Mutations in an antibody Fv modelled against a DUF2087 domain-containing protein

The target is a DUF2087 domain-containing protein from Ornithinimicrobium: MSIDPTYPYAVPRTFQLAVPEPGCPRTATVLTEILLGDLRCRRRWLRHTQRLGGRQPNQAGVAWVLALTLWERGEIPESRRTLPRSLKDRVSRALNGRLVSASTLALFVDAFDMTEEQEQQLYAAWSADYADVPAGTEFSSLTWRSS

The starting Fv, with its heavy chain (HC) and light chain (LC) each numbered sequentially: VH: EVQLQESGPSLVKPSQTLSLTCSVTGDSNTNGFWSWIRKFPGNKLEYMGYIDDNDITEYHPSLKSRISITRDTSKNQYYLQLNSVTTEDTATYYCASDFGDVWGAGTTVTVSS VL: DIVLTQSPATLSVTPGDSVSLSCRASQSVGIELHWYQQKSHESPRLLIKYVDERESGIPSRFSGSGSGTDFTLSINSVETEDFGMYFCQQDKSYPDTFGGGTKLEIK

Modelled complex:
Amino acid sequence: MSIDPTYPYAVPRTFQLAVPEPGCPRTATVLTEILLGDLRCRRRWLRHTQRLGGRQPNQAGVAWVLALTLWERGEIPESRRTLPRSLKDRVSRALNGRLVSASTLALFVDAFDMTEEQEQQLYAAWSADYADVPAGTEFSSLTWRSS
Amino acid sequence: EVQLQESGPSLVKPSQTLSLTCSVTGDSNTNGFWSWIRKFPGNKLEYMGYIDDNDITEYHPSLKSRISITRDTSKNQYYLQLNSVTTEDTATYYCASDFGDVWGAGTTVTVSS
Amino acid sequence: DIVLTQSPATLSVTPGDSVSLSCRASQSVGIELHWYQQKSHESPRLLIKYVDERESGIPSRFSGSGSGTDFTLSINSVETEDFGMYFCQQDKSYPDTFGGGTKLEIK
């Protein structure tokens, strides 16, 4: 492509693209809408915190709901009274639009007893985010929990 | 400290609408959500539904077609409306705050002709 | 809906006895099982949340145990103020449900 001569300077080749960090922003938006807007879900994480939340759900409260489910499955060996740092990190990544695994999203669906409609909304958002991820980006698991 | 008090009729005729008020007094520094629960003769408890501080509601599926929970923030009051009542709706009705921490005294409603 | 079955329906005891109240769920509720007390002419009162976490002001003679489908509320050395109804409640699966209750009464 030729450079338009009306510009005051040519655009350098090294300026062309900042490769954005891959993420799941559509997934984070849908997840946030469910956790704040569905009173059944909002009630569950509120039980573990004194904070009502704001534009995002309380991340520690959400992590506690996930921990209860993982404890029931026998997947975490720690006391249910001590929130694992890795679980809080998983919640932060999901809510802040970072890359998330299908297994993490399946955990949200199970732990909050989400409806089939909500699960399909999350899957559609996650699939759309995933289609935007550049080739060669690492992933953990691509398998979505079947109904 | 939060206190809850239910008010409304003690007798309602079948097919009419049951309307109850929950009045909230005391310290309410945090907004939570408020629920209606009823206790049938024979001591069976049923969770009817709840409303939050954004007027988002969730209702027990068996009641969804005839229940409405609303609020008036200027009066610090929450309302239950149950349409088309039958004798099977005879119960003691409670309002409750955040996760069942505080309950009202309850009001007994009899549905009879 | 998850059905919670409480047994026995009635426990008749003398003050000072130790008792256990059972709650069985029709499917697993993990540890999302809570206990309420209701005395005559009073409103329900939350005693224990998440199986074994006593609410503030609840005497240490009350304790809870279990997980999954089988849960127990224990009262060591029953006092006269403990007589009344006890209900279990789950909030793992929508809608929230209560057990049918156990009446603790004086022998």
């Amino acid at each position: 492509m030729s450079i338009d001569p009306t510009y005051p300077y040519a655009v350098p080749r090294t300026f062309q693209l900042a490769v954005p960090e891959p993420g799941c922003p559509r997934t984070a938006t849908v997840l946030t809408e469910i956790l704040l807007g569905d009173l059944r879900c909002r009630r569950r994480w509120l039980r573990h915190t004194q904070r009502l939340g704001g534009r995002q759900p309380n991340q520690a409260g959400v992590a506690w709901v996930l921990a209860l489910t993982l404890w029931e499955r026998g997947e975490i060996p720690e006391s249910r009274r001590t929130l694992p740092r890795s679980l809080k990190d998983r919640v932060s990544r999901a809510l802040n639009g970072r890359l998330v695994s299908a297994s993490t999203l399946a955990l949200f669906v199970d732990a909050f007893d989400m409806t089939e409609e909500q699960e399909q909304q999350l899957y559609a958002a996650w699939s759309a985010d995933y289609a935007d991820v550049p080739a060669g980006t690492e992933f953990s698991s691509l398998t979505w929990r079947s109904s | 400290e939060v206190q809850l008090q239910e008010s409304g009729p003690s007798l309602v005729k079948p097919s009419q609408t049951l309307s109850l008020t929950c009045s909230v007094t005391g310290d309410s520094n945090t907004n939570g959500f408020w629920s209606w629960i009823r206790k049938f003769p024979g001591n069976k408890l049923e969770y009817m539904g709840y409303i939050d501080d954004n007027d988002i509601t969730e209702y027990h599926p068996s009641l969804k077609s005839r229940i409405s929970i609303t609020r008036d923030t200027s009066k610090n009051q929450y309302y239950l409306q149950l349409n088309s009542v039958t004798t099977e709706d005879t119960a003691t009705y409670y309002c409750a705050s955040d996760f069942g921490d505080v309950w009202g005294a309850g009001t007994t409603v009899t549905v009879s002709s | 809906d998850i059905v919670l079955t409480q047994s026995p329906a009635t426990l008749s005891v003398t003050p000072g006895d130790s008792v256990s109240l059972s709650c069985r769920a029709s499917q697993s509720v993990g540890i999302e099982l809570h206990w309420y007390q209701q005395k005559s002419h009073e409103s329900p009162r939350l005693l224990i949340k998440y199986v074994d976490e006593r609410e503030s002001g609840i005497p240490s003679r009350f304790s809870g145990s279990g997980s999954g489908t089988d849960f127990t509320l224990s009262i060591n050395s029953v006092e006269t103020e403990d007589f009344g109804m006890y209900f279990c409640q789950q909030d793992k699966s929508y809608p929230d449900t209560f057990g049918g209750g156990t009446k603790l009464e004086i022998k």

Nothing here rests on binding measurements; every structure and every effect is a computed prediction.

Variant 1. The starting design is the current lead, and the mutation is HC T30->L, in CDR-H1, where the threonine only grazes target L52. The predicted affinity roughly equals that of the current lead, which stays in place. The leucine finds no lasting partner on the target. A position this peripheral probably gains little from extra hydrophobic surface.

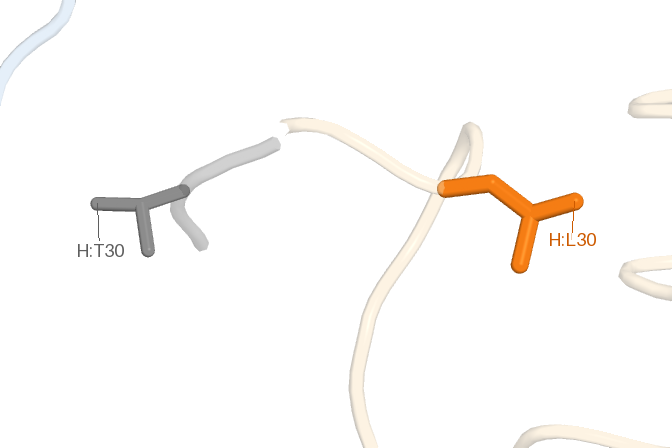
HC T30->L, with the old binder laid onto the new pose and no target residue near enough to draw; close-ups show the old side chain in gray, the new one in orange and target residues in blue. Each close-up shows one of several predicted models, with close polar atoms joined by dashes; the text goes by what most predictions agree on, which may be fewer bonds.

Variant 2. LC K92->H changes a CDR-L3 lysine that forms a salt bridge with target E72. The mutation is likely to be highly detrimental to binding and is dropped. The complex can no longer be modelled reliably. Histidine is shorter than lysine and mostly uncharged at neutral pH, so it presumably cannot maintain an ion pair with the acidic residue.

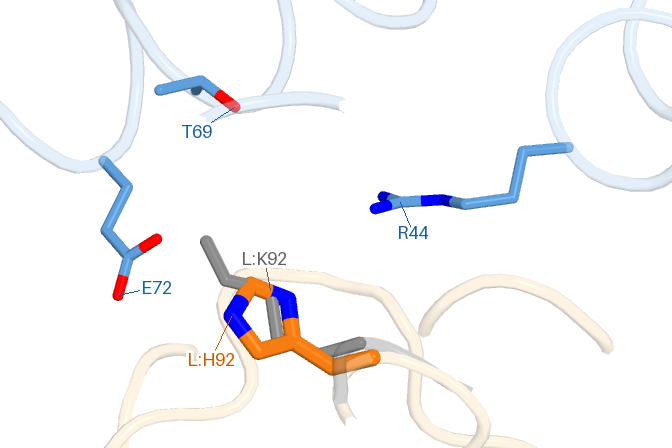
LC K92->H, laid onto the earlier design's pose, with target R44, T69 and E72.

Variant 3. LC Y50->T replaces a CDR-L2 tyrosine that lies against target R47, H48 and L68 and hydrogen-bonds to H48. With this mutation, the complex is predicted to be about as stable as before, and the tyrosine is retained. The threonine gives up those contacts but makes a backbone hydrogen bond with target R80, while HC N31 comes to rest on target L52. These gains may offset the loss, so a well-connected residue need not be indispensable.

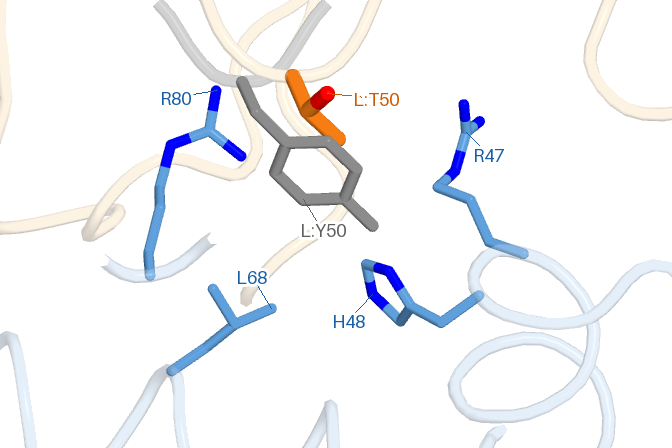
LC Y50->T with target R47, H48, L68 and R80.

Variant 4. LC S28->D alters a CDR-L1 serine that hydrogen-bonds to target E72. The predicted verdict is a severely impaired binder, and the serine stays. No dependable binding geometry emerges. Aspartate would put a negative charge beside the glutamate, probably turning a hydrogen bond into a repulsion.

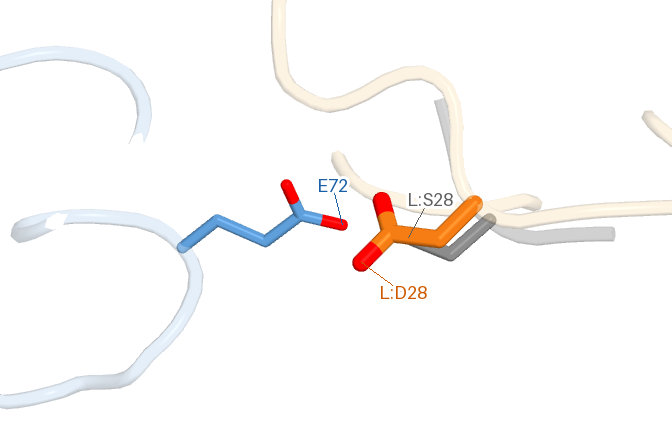
LC S28->D, laid onto the earlier design's pose, with target E72.

Variant 5. HC Y50->F removes the hydroxyl from a CDR-H2 ring that packs against target L39 and R43. The computed affinity is about level with that of the current lead, which is unchanged. Phenylalanine touches the same residues, suggesting that the hydroxyl matters little. Nearby, HC I56 picks up target L39, and HC D98 forms a salt bridge with target R43 as HC F99 loses its contact there.

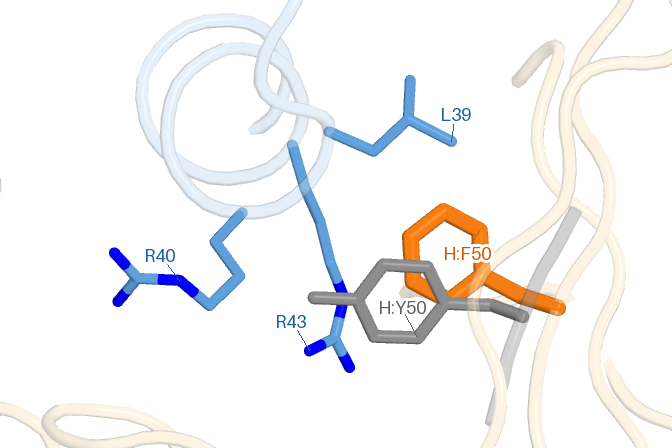
HC Y50->F with target L39, R40 and R43.

Variant 6. LC H34->W enlarges a CDR-L1 residue that rests against target R47. This is likely to harm binding relative to the current lead, and it is not kept. The model cannot place the variant on the target with any certainty. The indole may be too bulky for the space beside R47, where it could disturb the arginine's salt bridge with LC D91.

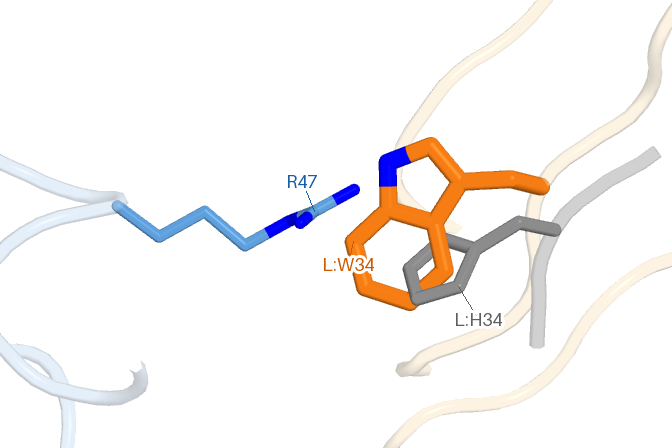
LC H34->W with target R47.

Variant 7. LC S93->L changes a CDR-L3 serine in only marginal contact with target D113, a loop residue. If the binder acquires this mutation, the complex is expected to be less stable, so the serine remains. The leucine does pack against D113. However, covering a carboxylate with a nonpolar group displaces water without replacing its hydrogen bonds, which may explain why closer contact brings a penalty.

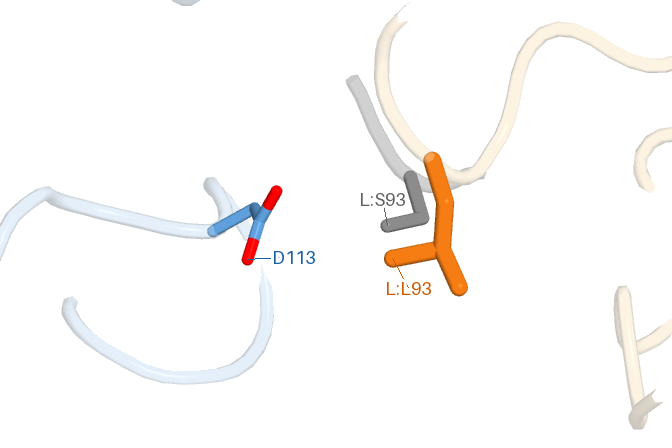
LC S93->L with target D113.

Variant 8. LC G30->P affects a CDR-L1 glycine whose backbone hydrogen-bonds to target E72. The prediction here is a greatly impaired binder, and the mutation is set aside. The docking arrangement becomes uncertain. Proline has no backbone NH to donate and tightly restricts the main chain, so it could both remove the bond and reshape the loop.

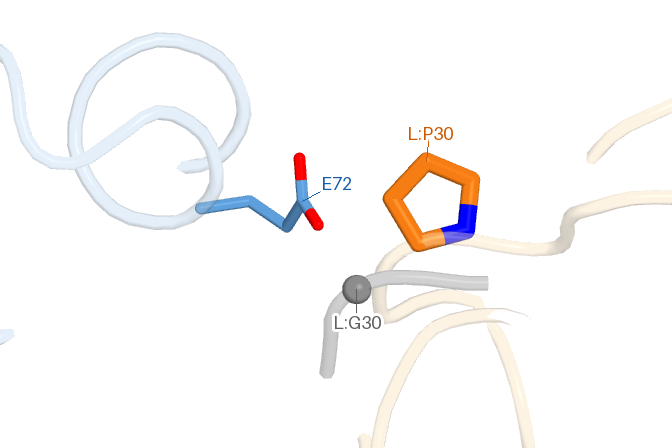
LC G30->P with target E72.

Variant 9. HC F33->D replaces a CDR-H1 ring that lies on target R43 and L46, about one helical turn apart. The predicted affinity trails that of the current lead by a wide margin, and phenylalanine is kept. No trustworthy model of the complex results. An acid might seem a natural partner for R43, but this spot appears to need a broad ring to cover the leucine and the arginine's aliphatic stem.

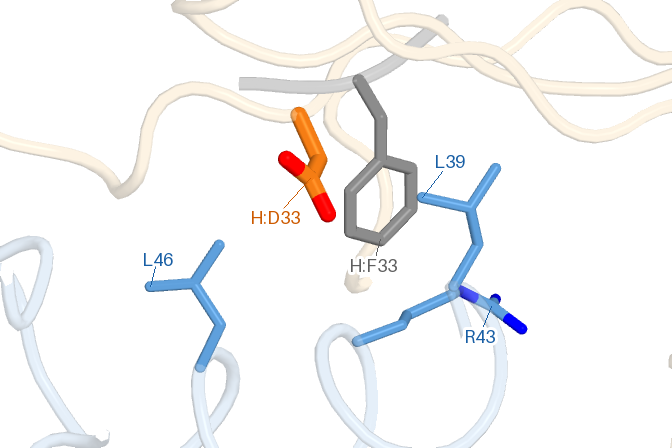
HC F33->D with target L39, R43 and L46.

Variant 10. LC E32->Y changes a CDR-L1 glutamate that forms a salt bridge with target R44 and touches target L68. The mutation is likely to benefit binding, and this variant becomes the current lead. The tyrosine packs against R44, and its broad face plausibly offers more than the salt bridge did. HC I56 also gains contact with target L39, and HC D98 pairs with target R43. Those shifts appear in variant 5 without any benefit, which points to the ring itself.

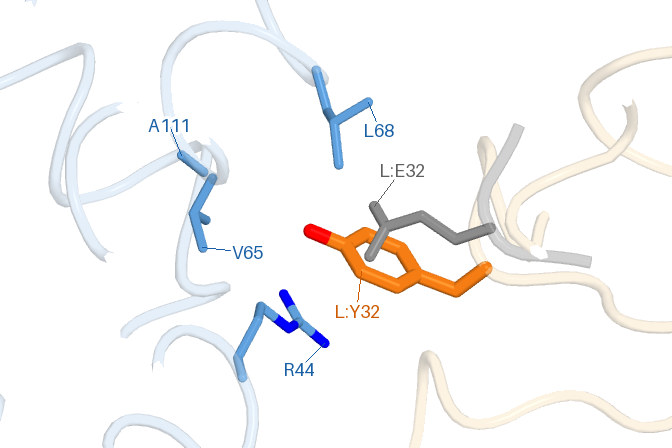
LC E32->Y with target R44, V65, L68 and A111.

Variant 11. LC Y32->A cuts the tyrosine lying on target R44 back to a methyl group. The modelled complex is far less stable than that of the current lead, so tyrosine stays. The variant has no well-defined placement on the target. Alanine presumably cannot reach across R44 and leaves a gap in the interface.

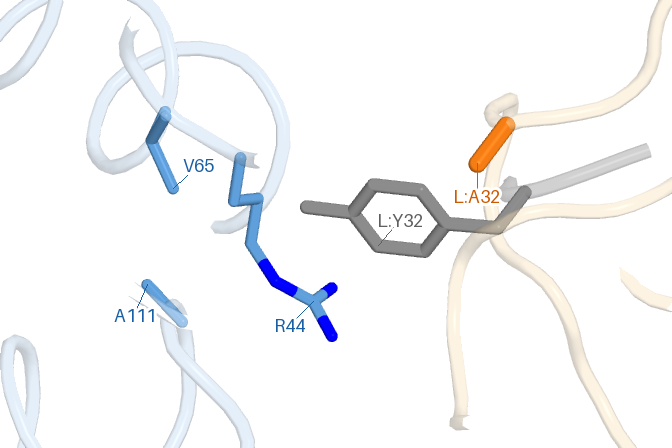
LC Y32->A with target R44, V65 and A111.

Variant 12. LC Y32->R puts a long, positive side chain in place of the ring against target R44. The computed verdict is a roughly equivalent binder, and the current lead stands. The new arginine still packs on R44 despite their like charges; guanidinium groups are flat and can stack. LC K92 also trades its proximity to R44 for a salt bridge with target E72, which may ease the repulsion. Reach and packing surface seem to matter more than charge at LC position 32.

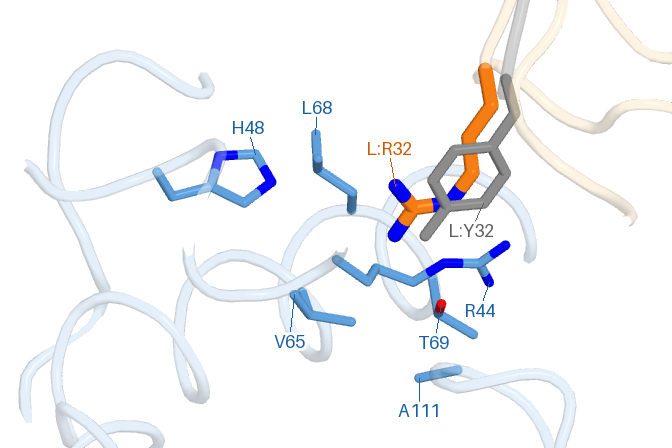
LC Y32->R with target R44, H48, V65, L68, T69 and A111.

Variant 13. HC F33->Y adds a hydroxyl to the ring that, in the current lead, contacts target L39, R43 and L46. The predicted affinity essentially matches that of the current lead, and the mutation is not adopted. Tyrosine keeps the packing on R43 and hydrogen-bonds to it, but loses the leucine contacts. The exchange seems to balance out. Together with variant 9, it suggests that the aromatic ring is the important feature.

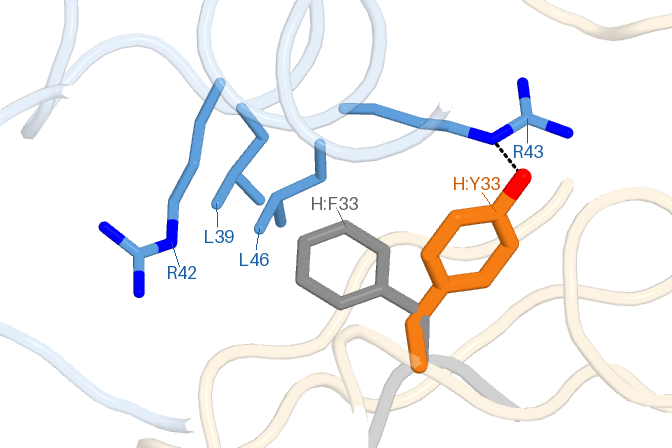
HC F33->Y with target L39, R42, R43 and L46.

Variant 14. LC Y32->S substitutes a small polar residue for the tyrosine packed on target R44. This is likely to be very damaging to binding, and it is discarded. The prediction fails to settle on a convincing complex. Serine has a hydroxyl but, like alanine, probably lacks the length that lets glutamate, tyrosine and arginine engage R44.

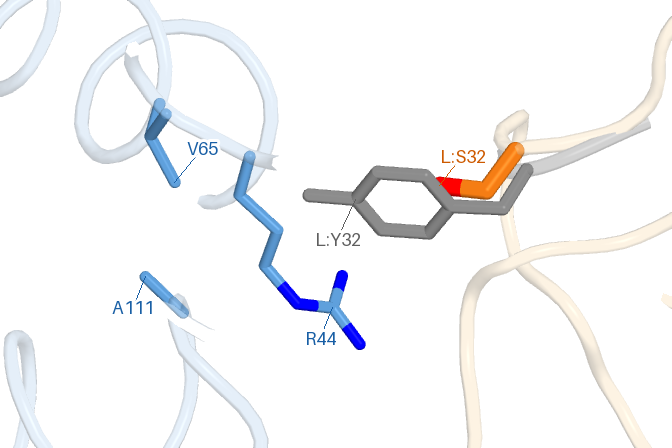
LC Y32->S with target R44, V65 and A111.

Variant 15. LC I31->T changes a CDR-L1 isoleucine that touches target L68 and W71. With this mutation the complex is predicted to be more stable, and the variant, which also carries LC Y32, becomes the current lead. The threonine packs against target E72 instead. A smaller, polar side chain may suit the glutamate's surroundings, but no new hydrogen bond appears, and the contacts do not fully explain the gain.

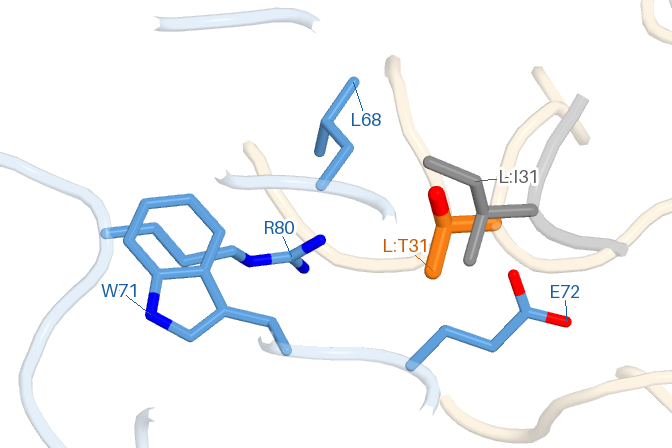
LC I31->T with target L68, W71, E72 and R80.

Variant 16. HC E58->D shortens a CDR-H2 glutamate that, in the current lead, packs on target R40 and forms a salt bridge with it. The predicted verdict is a binder of about equal strength, so glutamate is retained. Aspartate preserves the salt bridge while its packing moves to target L39. The flexible arginine can apparently meet an acid of either length.

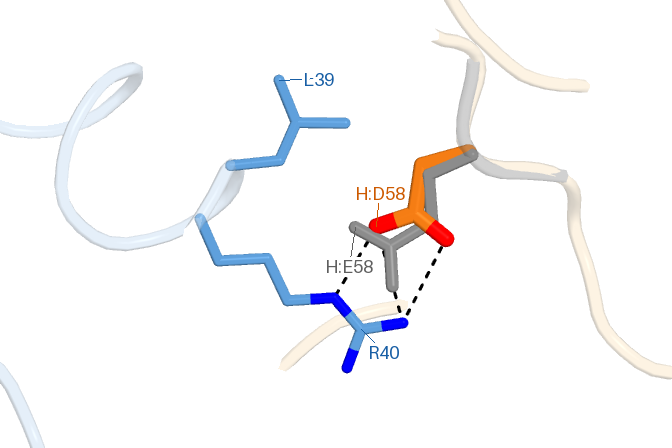
HC E58->D with target L39 and R40.

Variant 17. LC D91->W replaces a CDR-L3 aspartate that lies against target R47 and forms a salt bridge with it. The computed affinity falls far below that of the current lead, and the aspartate stays. Tryptophan packs on target R44 and R47, but the ion pair is gone. LC T31 also loses contact with target E72, and LC K92 loses its salt bridge to target D113. The large ring probably both removes a needed charge and displaces neighbouring parts of the interface.

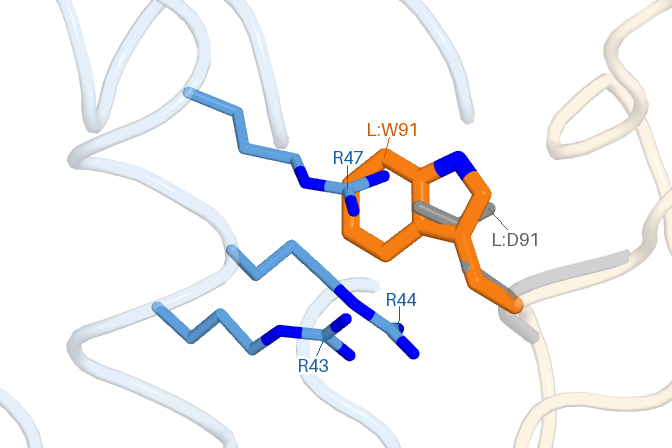
LC D91->W with target R43, R44 and R47.

The best design overall is variant 15, which carries LC E32->Y and LC I31->T. It is predicted to bind far better than the starting Fv, and its interface is modelled with confidence.

Its sequence is: VH: EVQLQESGPSLVKPSQTLSLTCSVTGDSNTNGFWSWIRKFPGNKLEYMGYIDDNDITEYHPSLKSRISITRDTSKNQYYLQLNSVTTEDTATYYCASDFGDVWGAGTTVTVSS VL: DIVLTQSPATLSVTPGDSVSLSCRASQSVGTYLHWYQQKSHESPRLLIKYVDERESGIPSRFSGSGSGTDFTLSINSVETEDFGMYFCQQDKSYPDTFGGGTKLEIK

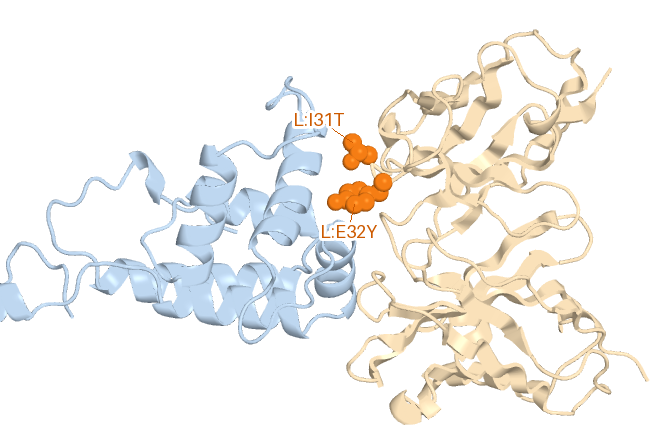
The whole final complex, with the target in pale blue, the binder in pale orange and the side chains that differ from the start as orange spheres.

The predictions favor a binder that meets the target's arginine-rich helix, from L39 to H48, with both acids and aromatic rings. In the final model, HC E58 pairs with target R40, HC D52 and D53 with R42, HC D98 and LC D96 with R43 and R47, and LC D91 with R47. Among these acids, HC position 58 accepts either length, and LC position 91 strongly prefers aspartate to tryptophan; the others are untested.

Elsewhere along that helix, packing is favored. HC position 33 calls for phenylalanine or tyrosine against target R43, and either ring serves at HC position 50. LC position 32 needs a large side chain against target R44, with tyrosine and arginine both preferred to glutamate. Around target E72, the models favor serine at LC position 28, glycine at 30 and threonine at 31. They also favor lysine at LC position 92, which pairs with target E72 at the start and with D113 in the final design. HC position 30 and LC position 50 tolerate the substitutions tried.

The predictions disfavor an acid facing target E72, proline at LC position 30, small residues at LC position 32, aspartate at HC position 33, histidine at LC position 92, leucine against target D113, and tryptophan beside target R47 at LC position 34 or 91.